The surface this nanobody covers lies near the C-terminus of its target, a DUF5615 domain-containing protein from Hymenobacter, and consists mainly of one face of a helix and a neighboring strand. Nothing here is measured: the structures are predicted, and every change in binding is a computer model's judgment of them.

Target sequence: MMKALCDVHLSMRLVKFLAANGVEALHANSLPHKSESTDAELSAYADQHNCVVFTKDEDFRTSYLLRRVPRKLIHIRVTNGLRDNDLVALIGRHLAELKQLDSCESFYLEINAEQLTVIMAS

Starting nanobody: QVQLQESGGGLVQAGGSLRLSCAGSGRLSNFYSLAWFRQAPGKEREFVSSIKTSFPFLVYRDSVKGRFTIARDNAANAVYLQMNSLKPEDTAVYYCAARYEGSKYYYWGQGTQVTVSS

Folding the sequences together gives this model.
Amino acid sequence: MMKALCDVHLSMRLVKFLAANGVEALHANSLPHKSESTDAELSAYADQHNCVVFTKDEDFRTSYLLRRVPRKLIHIRVTNGLRDNDLVALIGRHLAELKQLDSCESFYLEINAEQLTVIMAS
Amino acid sequence: QVQLQESGGGLVQAGGSLRLSCAGSGRLSNFYSLAWFRQAPGKEREFVSSIKTSFPFLVYRDSVKGRFTIARDNAANAVYLQMNSLKPEDTAVYYCAARYEGSKYYYWGQGTQVTVSS
Repeated sequence: MMKALCDVHLSMRLVKFLAANGVEALHANSLPHKSESTDAELSAYADQHNCVVFTKDEDFRTSYLLRRVPRKLIHIRVTNGLRDNDLVALIGRHLAELKQLDSCESFYLEINAEQLTVIMAS
Repeated sequence: QVQLQESGGGLVQAGGSLRLSCAGSGRLSNFYSLAWFRQAPGKEREFVSSIKTSFPFLVYRDSVKGRFTIARDNAANAVYLQMNSLKPEDTAVYYCAARYEGSKYYYWGQGTQVTVSS
């Protein structure tokens, strides 16, 4: 079963959607430091529990590209106009493929309104 | 019955570029996913890149990220693999592949040889 850890900047609407669709989803607020959890704390928790991190934060992308931490990262790179409902719809449209990616030891997925791009570890 | 045919392979020096093309006898947009695989001598066939036909959902093997670009041209009924900054380890037979939604089976082309010399 896919496990997800959503960063503080993502809404509970996404967390609830994932949970309703067979994903064990947590929000960063369920961690010991809640909304004050550092990127390092989120990444360490995710890698320890084999979670996919969902984030809008560019620092996670940098950490993945340099160190493969967290091992499984979904980076939402939307600049303008993508509301929570649109993000949830986009995730839902591709959820089966995201669940397949979870079988990899490591991956980076970048999501924007125009396309999804995945880099898979061999 | 759909047939896939690759072209654009050849011999190129390291650092060079090639563009592979895959044409179909039937409409490629009827498939769920189009992909490129490669097989070096004595090795198993490995995934390189794929793209969905209904939405730009692109997947790359990490060893080709930033060097290879997959693209579709629906009007030309083709899928391409632009390969830049080629390395000797990219030497392989490259295969075009396609699958329908919900299927684990690929339809395969015959392959095109790519040879990268140092």

Residues are numbered sequentially along each chain, not by an antibody scheme.

The target's helix presents Leu90, Arg93, His94 and Glu97, and its strand runs from Gln115 to Ala121. The nanobody lays its CDR2 and the following framework alongside that strand, pairing backbone to backbone through Pro56, Leu58, Tyr60 and Asp62. Its Phe55 and Phe57 touch both strand and helix, while its Lys52 and Tyr32 reach the target's Glu97.

Each round makes substitutions in the nanobody and compares the result with the baseline, the best design up to that point.

## Round 1: positions 57 and 59

What does F57Y/V59A do to the starting design? The modelled interaction gets much weaker. In CDR2, Phe57 lies against the target's His94, Glu97, Leu116 and Val118, and Val59 covers Val118 and Met120. Adding a hydroxyl to one and trimming the other plausibly spoils this largely hydrophobic fit, but the variant cannot be placed reliably, so its own contacts are unknown.

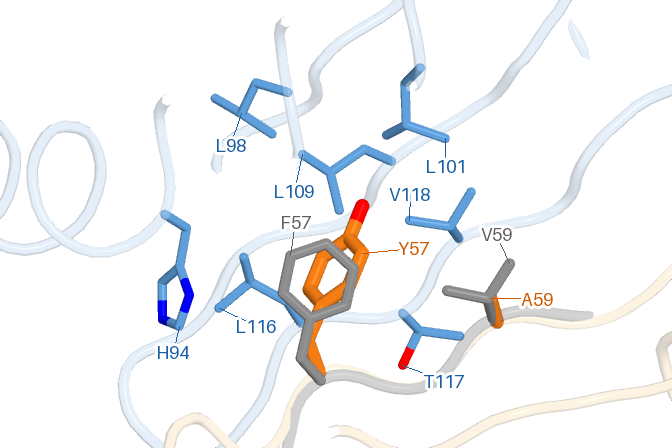
F57Y/V59A near the target's His94, Leu116 and Val118, with old side chains in gray, new ones in orange and target residues in blue. The close-ups each come from a single predicted structure, whose polar contacts are dashed; the text follows the consensus of the predictions, so the two can differ.

## Round 2: positions 57 and 59 again

And if the pair is F57Y/V59T? This is a predicted loss, though a smaller one. Thr59 has nearly valine's shape and still meets the target's Val118 and Met120, while Tyr57 keeps Glu97, Leu116 and Val118 but loses His94. Since only position 59 differs from round 1, threonine appears better tolerated than alanine, perhaps because it fills the space.

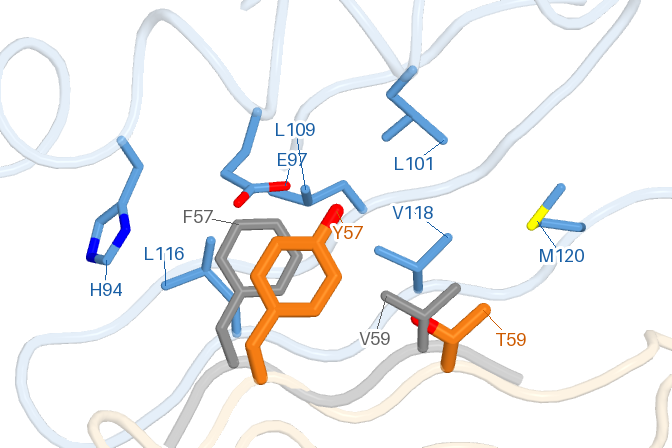
F57Y/V59T among the target's His94, Glu97, Leu116, Val118 and Met120.

## Round 3: positions 32, 54 and 56

How does Y32K/S54R/P56S fare? It is expected to hurt badly. In the baseline, Tyr32 of CDR1 hydrogen bonds to the target's Glu97, Ser54 makes a backbone hydrogen bond with Arg93, and Pro56 rests on Gln115 while pairing with Leu116. No dependable complex emerges for the variant. An arginine near Arg93 could be repelled, and serine could loosen the loop, but neither effect is isolated.

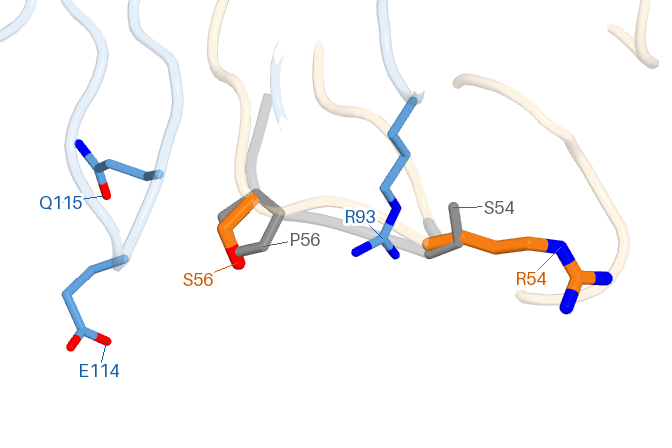
P56S and S54R beside the target's Arg93, Glu114 and Gln115.

## Round 4: positions 52 and 55

What follows from K52N/F55Y? A large predicted loss follows, with no trustworthy binding geometry. Lys52 ordinarily forms a salt bridge with the target's Glu97 and a hydrogen bond with His94, and a short, neutral asparagine cannot supply that charge. Phe55, which touches Leu90, Arg93, His94, Gln115 and Leu116 on the target, keeps its ring as tyrosine. Chemically, the lysine is the likelier explanation.

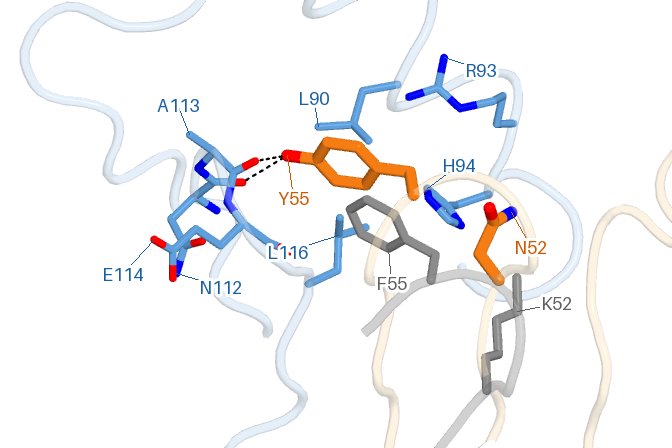
F55Y/K52N with the target's Leu90, Arg93, His94 and Leu116.

## Round 5: positions 32, 54 and 58

Where does Y32K/S54F/L58F leave us? The modelled interaction is about unchanged, and the baseline stays. Lys32 and Phe54 make no lasting contact, giving up the hydrogen bonds to the target's Glu97 and Arg93. Phe58 preserves leucine's backbone pairing with Leu116 and Val118, and its broader side chain reaches Thr117 as well as Gln115. Gains and losses may cancel, or each may simply be small.

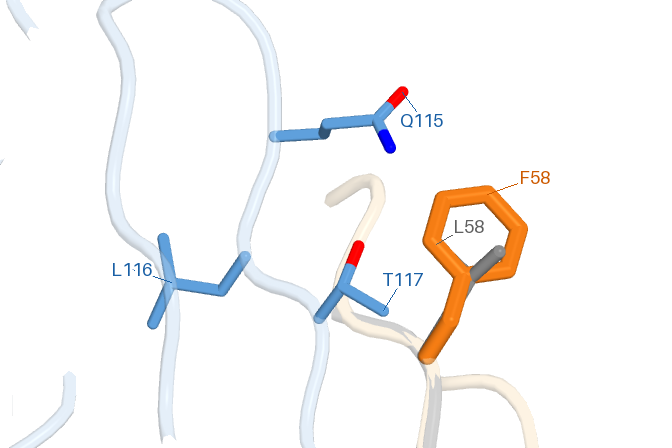
L58F against the target's Gln115, Leu116 and Thr117.

## Round 6: positions 55, 57 and 58

What should we expect of F55S/F57Y/L58E? The model predicts far weaker binding and finds no convincing placement. Serine removes the ring that spans the target's helix and strand, tyrosine adds polarity near Leu116 and Val118, and glutamate puts a charge where leucine lay against Gln115. Together they probably strip too much nonpolar surface from CDR2.

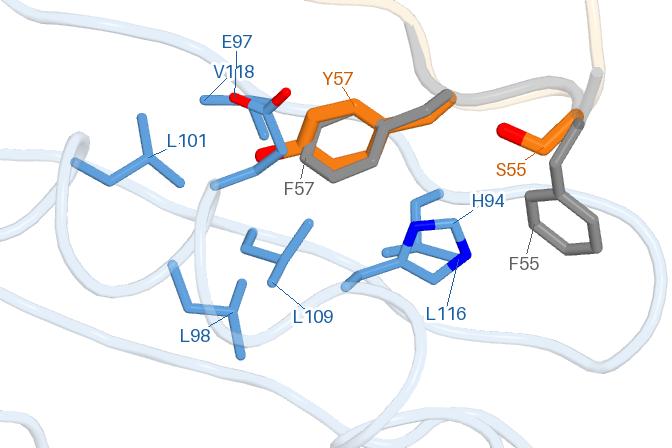
F57Y and F55S near the target's His94, Glu97, Leu116 and Val118.

## Round 7: positions 54 and 57

Which way does S54A/F57L move things? The modelled interaction gets weaker. Ala54 loses the hydrogen bond with the target's Arg93, and Leu57 retains Glu97 and Leu116 but no longer reaches His94 or Val118. The nanobody's Lys52 also sits less snugly against Glu97, although its Asp62 gains a hydrogen bond to the backbone of the target's Ser122. Hydrophobicity alone seems insufficient at 57, where shape probably matters too.

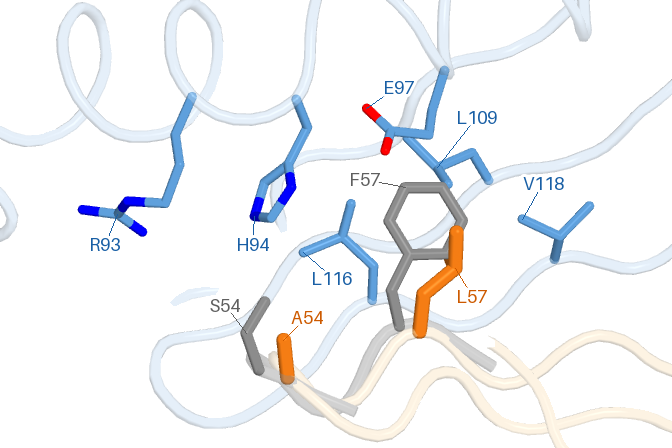
F57L/S54A with the target's Arg93, His94, Glu97, Leu116 and Val118.

## Round 8: positions 56 and 58

How does P56N/L58F compare? It brings a predicted gain and becomes the baseline. Asn56 does what proline did, touching the target's Gln115 and pairing with Leu116. Phe58 keeps its backbone bonds and again extends to Thr117. A flat ring lying across the strand is a reasonable explanation, though the contacts would not reveal an effect of asparagine on the loop's flexibility.

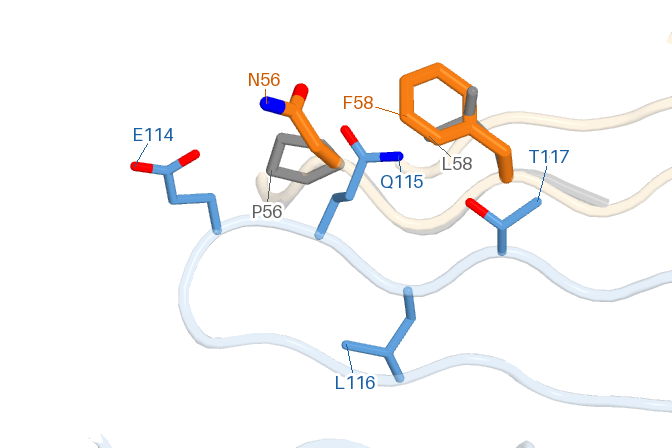
L58F/P56N along the target's Glu114, Gln115, Leu116 and Thr117.

## Round 9: positions 32 and 55

What happens with Y32F/F55Y? The modelled interaction gets stronger, and both substitutions are carried forward. Tyr32 only grazes the target's Glu97 in the baseline, whereas Phe32 settles against it. Tyr55 keeps Leu90, Arg93, His94 and Leu116 but lets go of Gln115, so its contacts offer no obvious reason for a gain. Tyrosine can evidently be accommodated here, which strengthens the suspicion that K52N caused the loss in round 4.

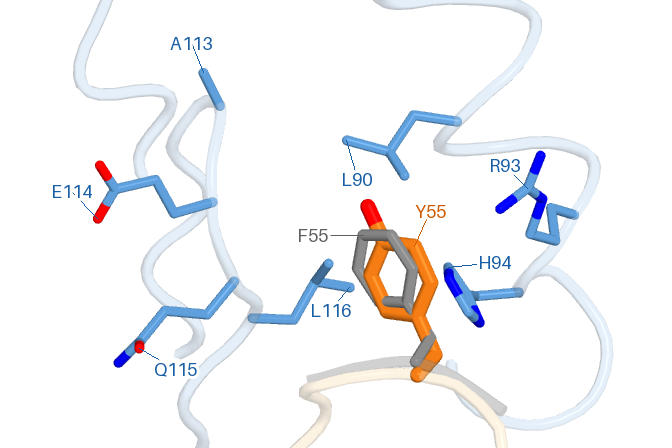
F55Y among the target's Leu90, Arg93, His94, Gln115 and Leu116.

## Round 10: positions 56, 57 and 59

What comes of N56V/F57L/V59P? Predicted binding falls sharply, and the nanobody's position becomes uncertain. Valine brings a branched side chain to the loop beside the target's Gln115, and leucine at 57 has already shown a shorter reach. Proline replaces the valine that covers Val118 and Met120, and its constrained backbone could distort the strand pairing on either side.

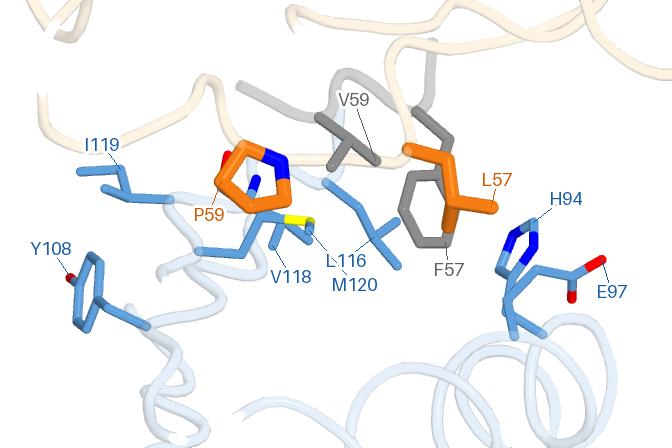
F57L and V59P near the target's His94, Leu116, Val118 and Met120.

## Round 11: positions 55, 58 and 59

How about Y55L/F58M/V59I? All three new side chains are hydrophobic, yet the predicted loss is large, and no reliable arrangement remains to inspect. The variant removes the ring against the target's helix and the ring over Gln115 and Thr117, while adding bulk beside Val118 and Met120. These sites may need particular shapes as well as nonpolar surface.

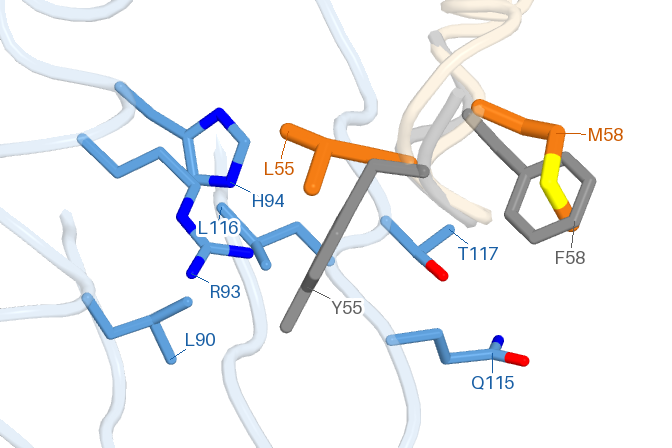
Y55L and F58M with the target's Leu90, Arg93, His94, Gln115 and Thr117.

## Round 12: positions 32 and 58

What is the effect of F32Y/F58L, which restores two starting residues? The modelled interaction becomes much weaker. Tyr32 hydrogen bonds to the target's Glu97, and Leu58 keeps its backbone pairing and Thr117 but loses Gln115. Such modest contact changes do not explain the size of the drop. At least one phenylalanine seems to matter in this setting, and a regained hydrogen bond is no guarantee of improvement.

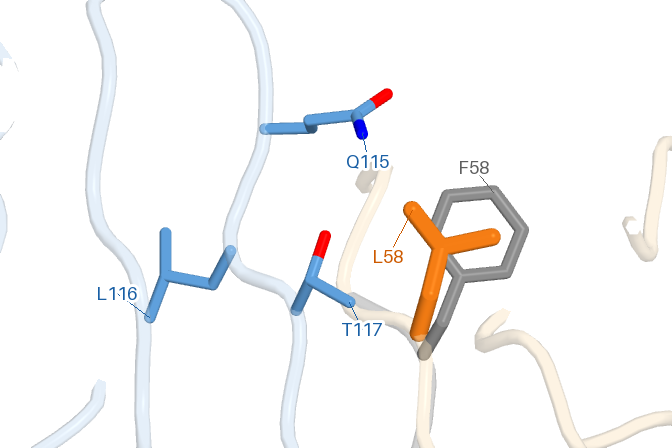
F58L beside the target's Gln115, Leu116 and Thr117.

## Round 13: positions 32, 56 and 57

How does the model judge F32R/N56V/F57W? It expects the combination to hurt greatly and offers no firm picture of the complex. Arginine might in principle pair with the target's Glu97, but it replaces a ring already resting there. Tryptophan may be too large for the space among His94, Leu116 and Val118. Valine at 56, shared with round 10, is another suspect.

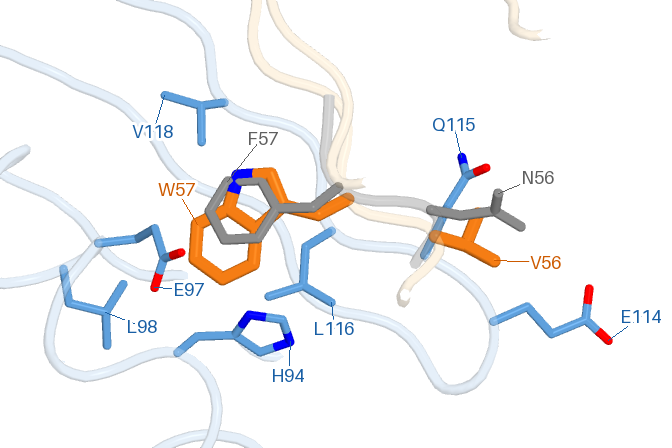
F57W and N56V near the target's His94, Glu97, Gln115, Leu116 and Val118.

## Round 14: positions 32, 55 and 56

And F32L/Y55S/N56K? Here the predicted loss is severe, with the docking left unresolved. The ring against the target's Glu97 becomes leucine, and a long, charged side chain arrives beside Gln115. As in round 6, serine at 55 is too small to reproduce the aromatic contact with Leu90, Arg93, His94 and Leu116, which may account for part of the damage.

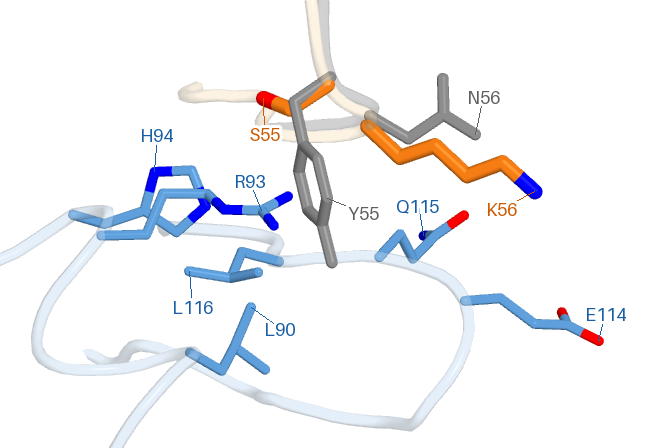
Y55S and N56K with the target's Leu90, Arg93, His94, Gln115 and Leu116.

## Round 15: positions 52, 57 and 99

What does K52F/F57I/R99D change? It greatly weakens the modelled interaction, leaving no credible placement. Phenylalanine at 52 can replace neither the salt bridge to the target's Glu97 nor lysine's hydrogen bond to His94, and isoleucine removes the ring at 57. Arg99 in CDR3 only brushes the target's Gln100, so the CDR2 substitutions look more responsible, though the charge reversal could contribute.

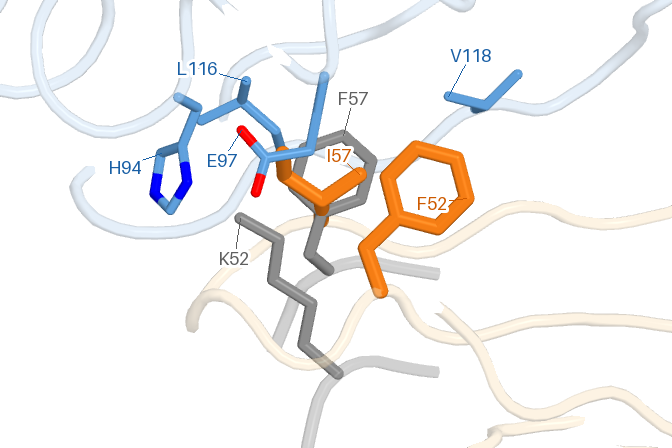
F57I and K52F near the target's His94, Glu97, Leu116 and Val118.

## Round 16: positions 54, 56 and 100

Where does S54D/N56P/Y100D lead? It is expected to help, and all three substitutions enter the baseline. Ser54 has no persistent contact by this stage, but Asp54 forms a salt bridge and a backbone hydrogen bond with the target's Arg93. Pro56 keeps asparagine's contacts with Gln115 and Leu116, while the nanobody's Phe58 slips off Thr117. Position 100 in CDR3 holds no stable contact before or after. The new charge pair is the most visible explanation, though it is not tested alone.

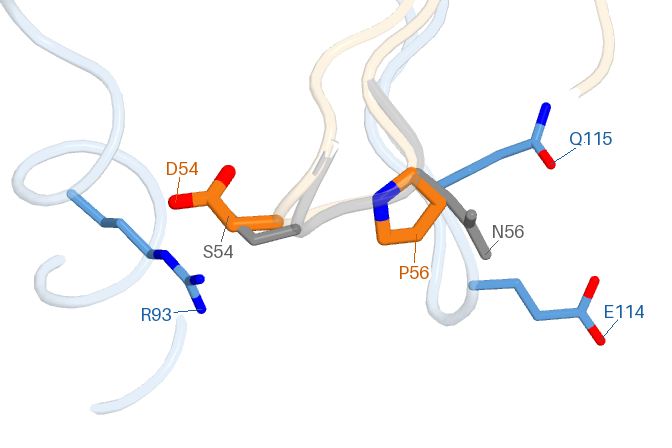
N56P and S54D beside the target's Arg93, Glu114 and Gln115.

## Round 17: positions 32, 52 and 58

What do we get from F32K/K52Q/F58Q? We get a steep predicted loss and no well-defined complex. Glutamine at 52 can hydrogen bond but cannot form the salt bridge with the target's Glu97. Lys32 might seem a replacement, yet it makes no lasting contact in round 5. The variant also gives up the rings against Glu97 and Gln115.

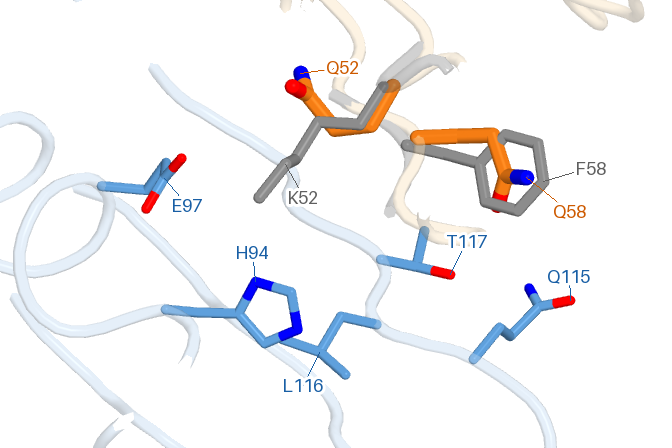
K52Q and F58Q with the target's His94, Glu97, Gln115 and Thr117.

## Round 18: positions 55 and 56

How does Y55F/P56L turn out? The modelled interaction is far weaker, and the nanobody cannot be positioned with any assurance. Phenylalanine at 55 meets the target's helix in earlier baselines, so suspicion falls more on Leu56, which may disturb the loop where it pairs with the target's Leu116. A role for the missing hydroxyl cannot be excluded.

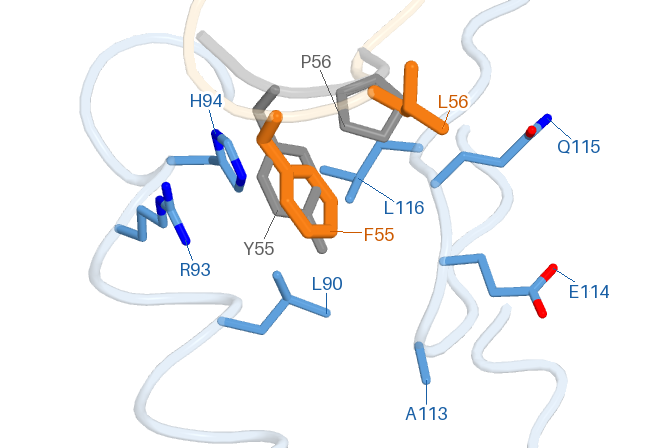
Y55F/P56L among the target's Leu90, Arg93, His94, Gln115 and Leu116.

## The resulting design

The best design is that of round 16, which differs from the start by Y32F/S54D/F55Y/L58F/Y100D. Its interface is modelled with confidence, and its predicted binding is much stronger than the starting nanobody's.

Final nanobody: QVQLQESGGGLVQAGGSLRLSCAGSGRLSNFFSLAWFRQAPGKEREFVSSIKTDYPFFVYRDSVKGRFTIARDNAANAVYLQMNSLKPEDTAVYYCAARDEGSKYYYWGQGTQVTVSS

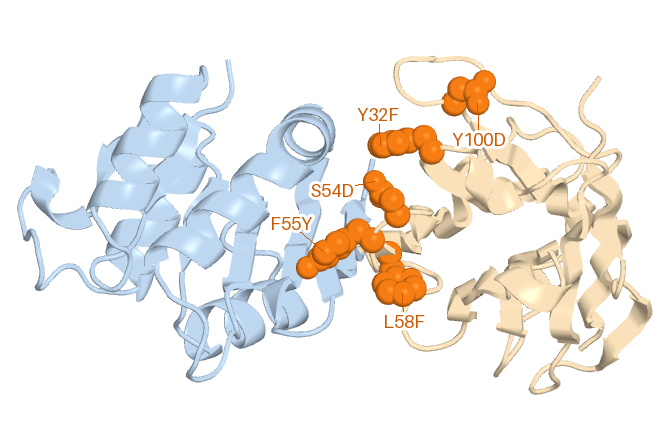
The whole final complex, with the target in pale blue, the nanobody in pale orange and side chains that differ from the start as orange spheres.

What does this target want? The predictions favor a binder that pairs with its strand, through the backbone of nanobody positions 56, 58, 60 and 62. The framework supports this throughout: Phe47 meets the target's Met120, Tyr60 its Thr117 and Lys65 its Ile119, while Asp62 forms a salt bridge with its Arg68. These framework residues are never varied, so their best identities remain open.

On the nanobody, the predictions favor aromatic rings: tyrosine or phenylalanine at 55 and phenylalanine at 57 to span the target's helix and strand, phenylalanine at 58 over its Gln115, and phenylalanine at 32 against its Glu97. They also favor complementary charges, with Lys52 facing the target's Glu97 and Asp54 facing its Arg93. Proline or asparagine suits position 56, and valine suits 59.

Every variant that replaces Lys52, Phe57 or Val59, removes the ring at 55, or puts another residue type at 56 is predicted to bind more weakly, so these are the changes to avoid. Because substitutions always come in groups, each of these preferences is an inference from combinations.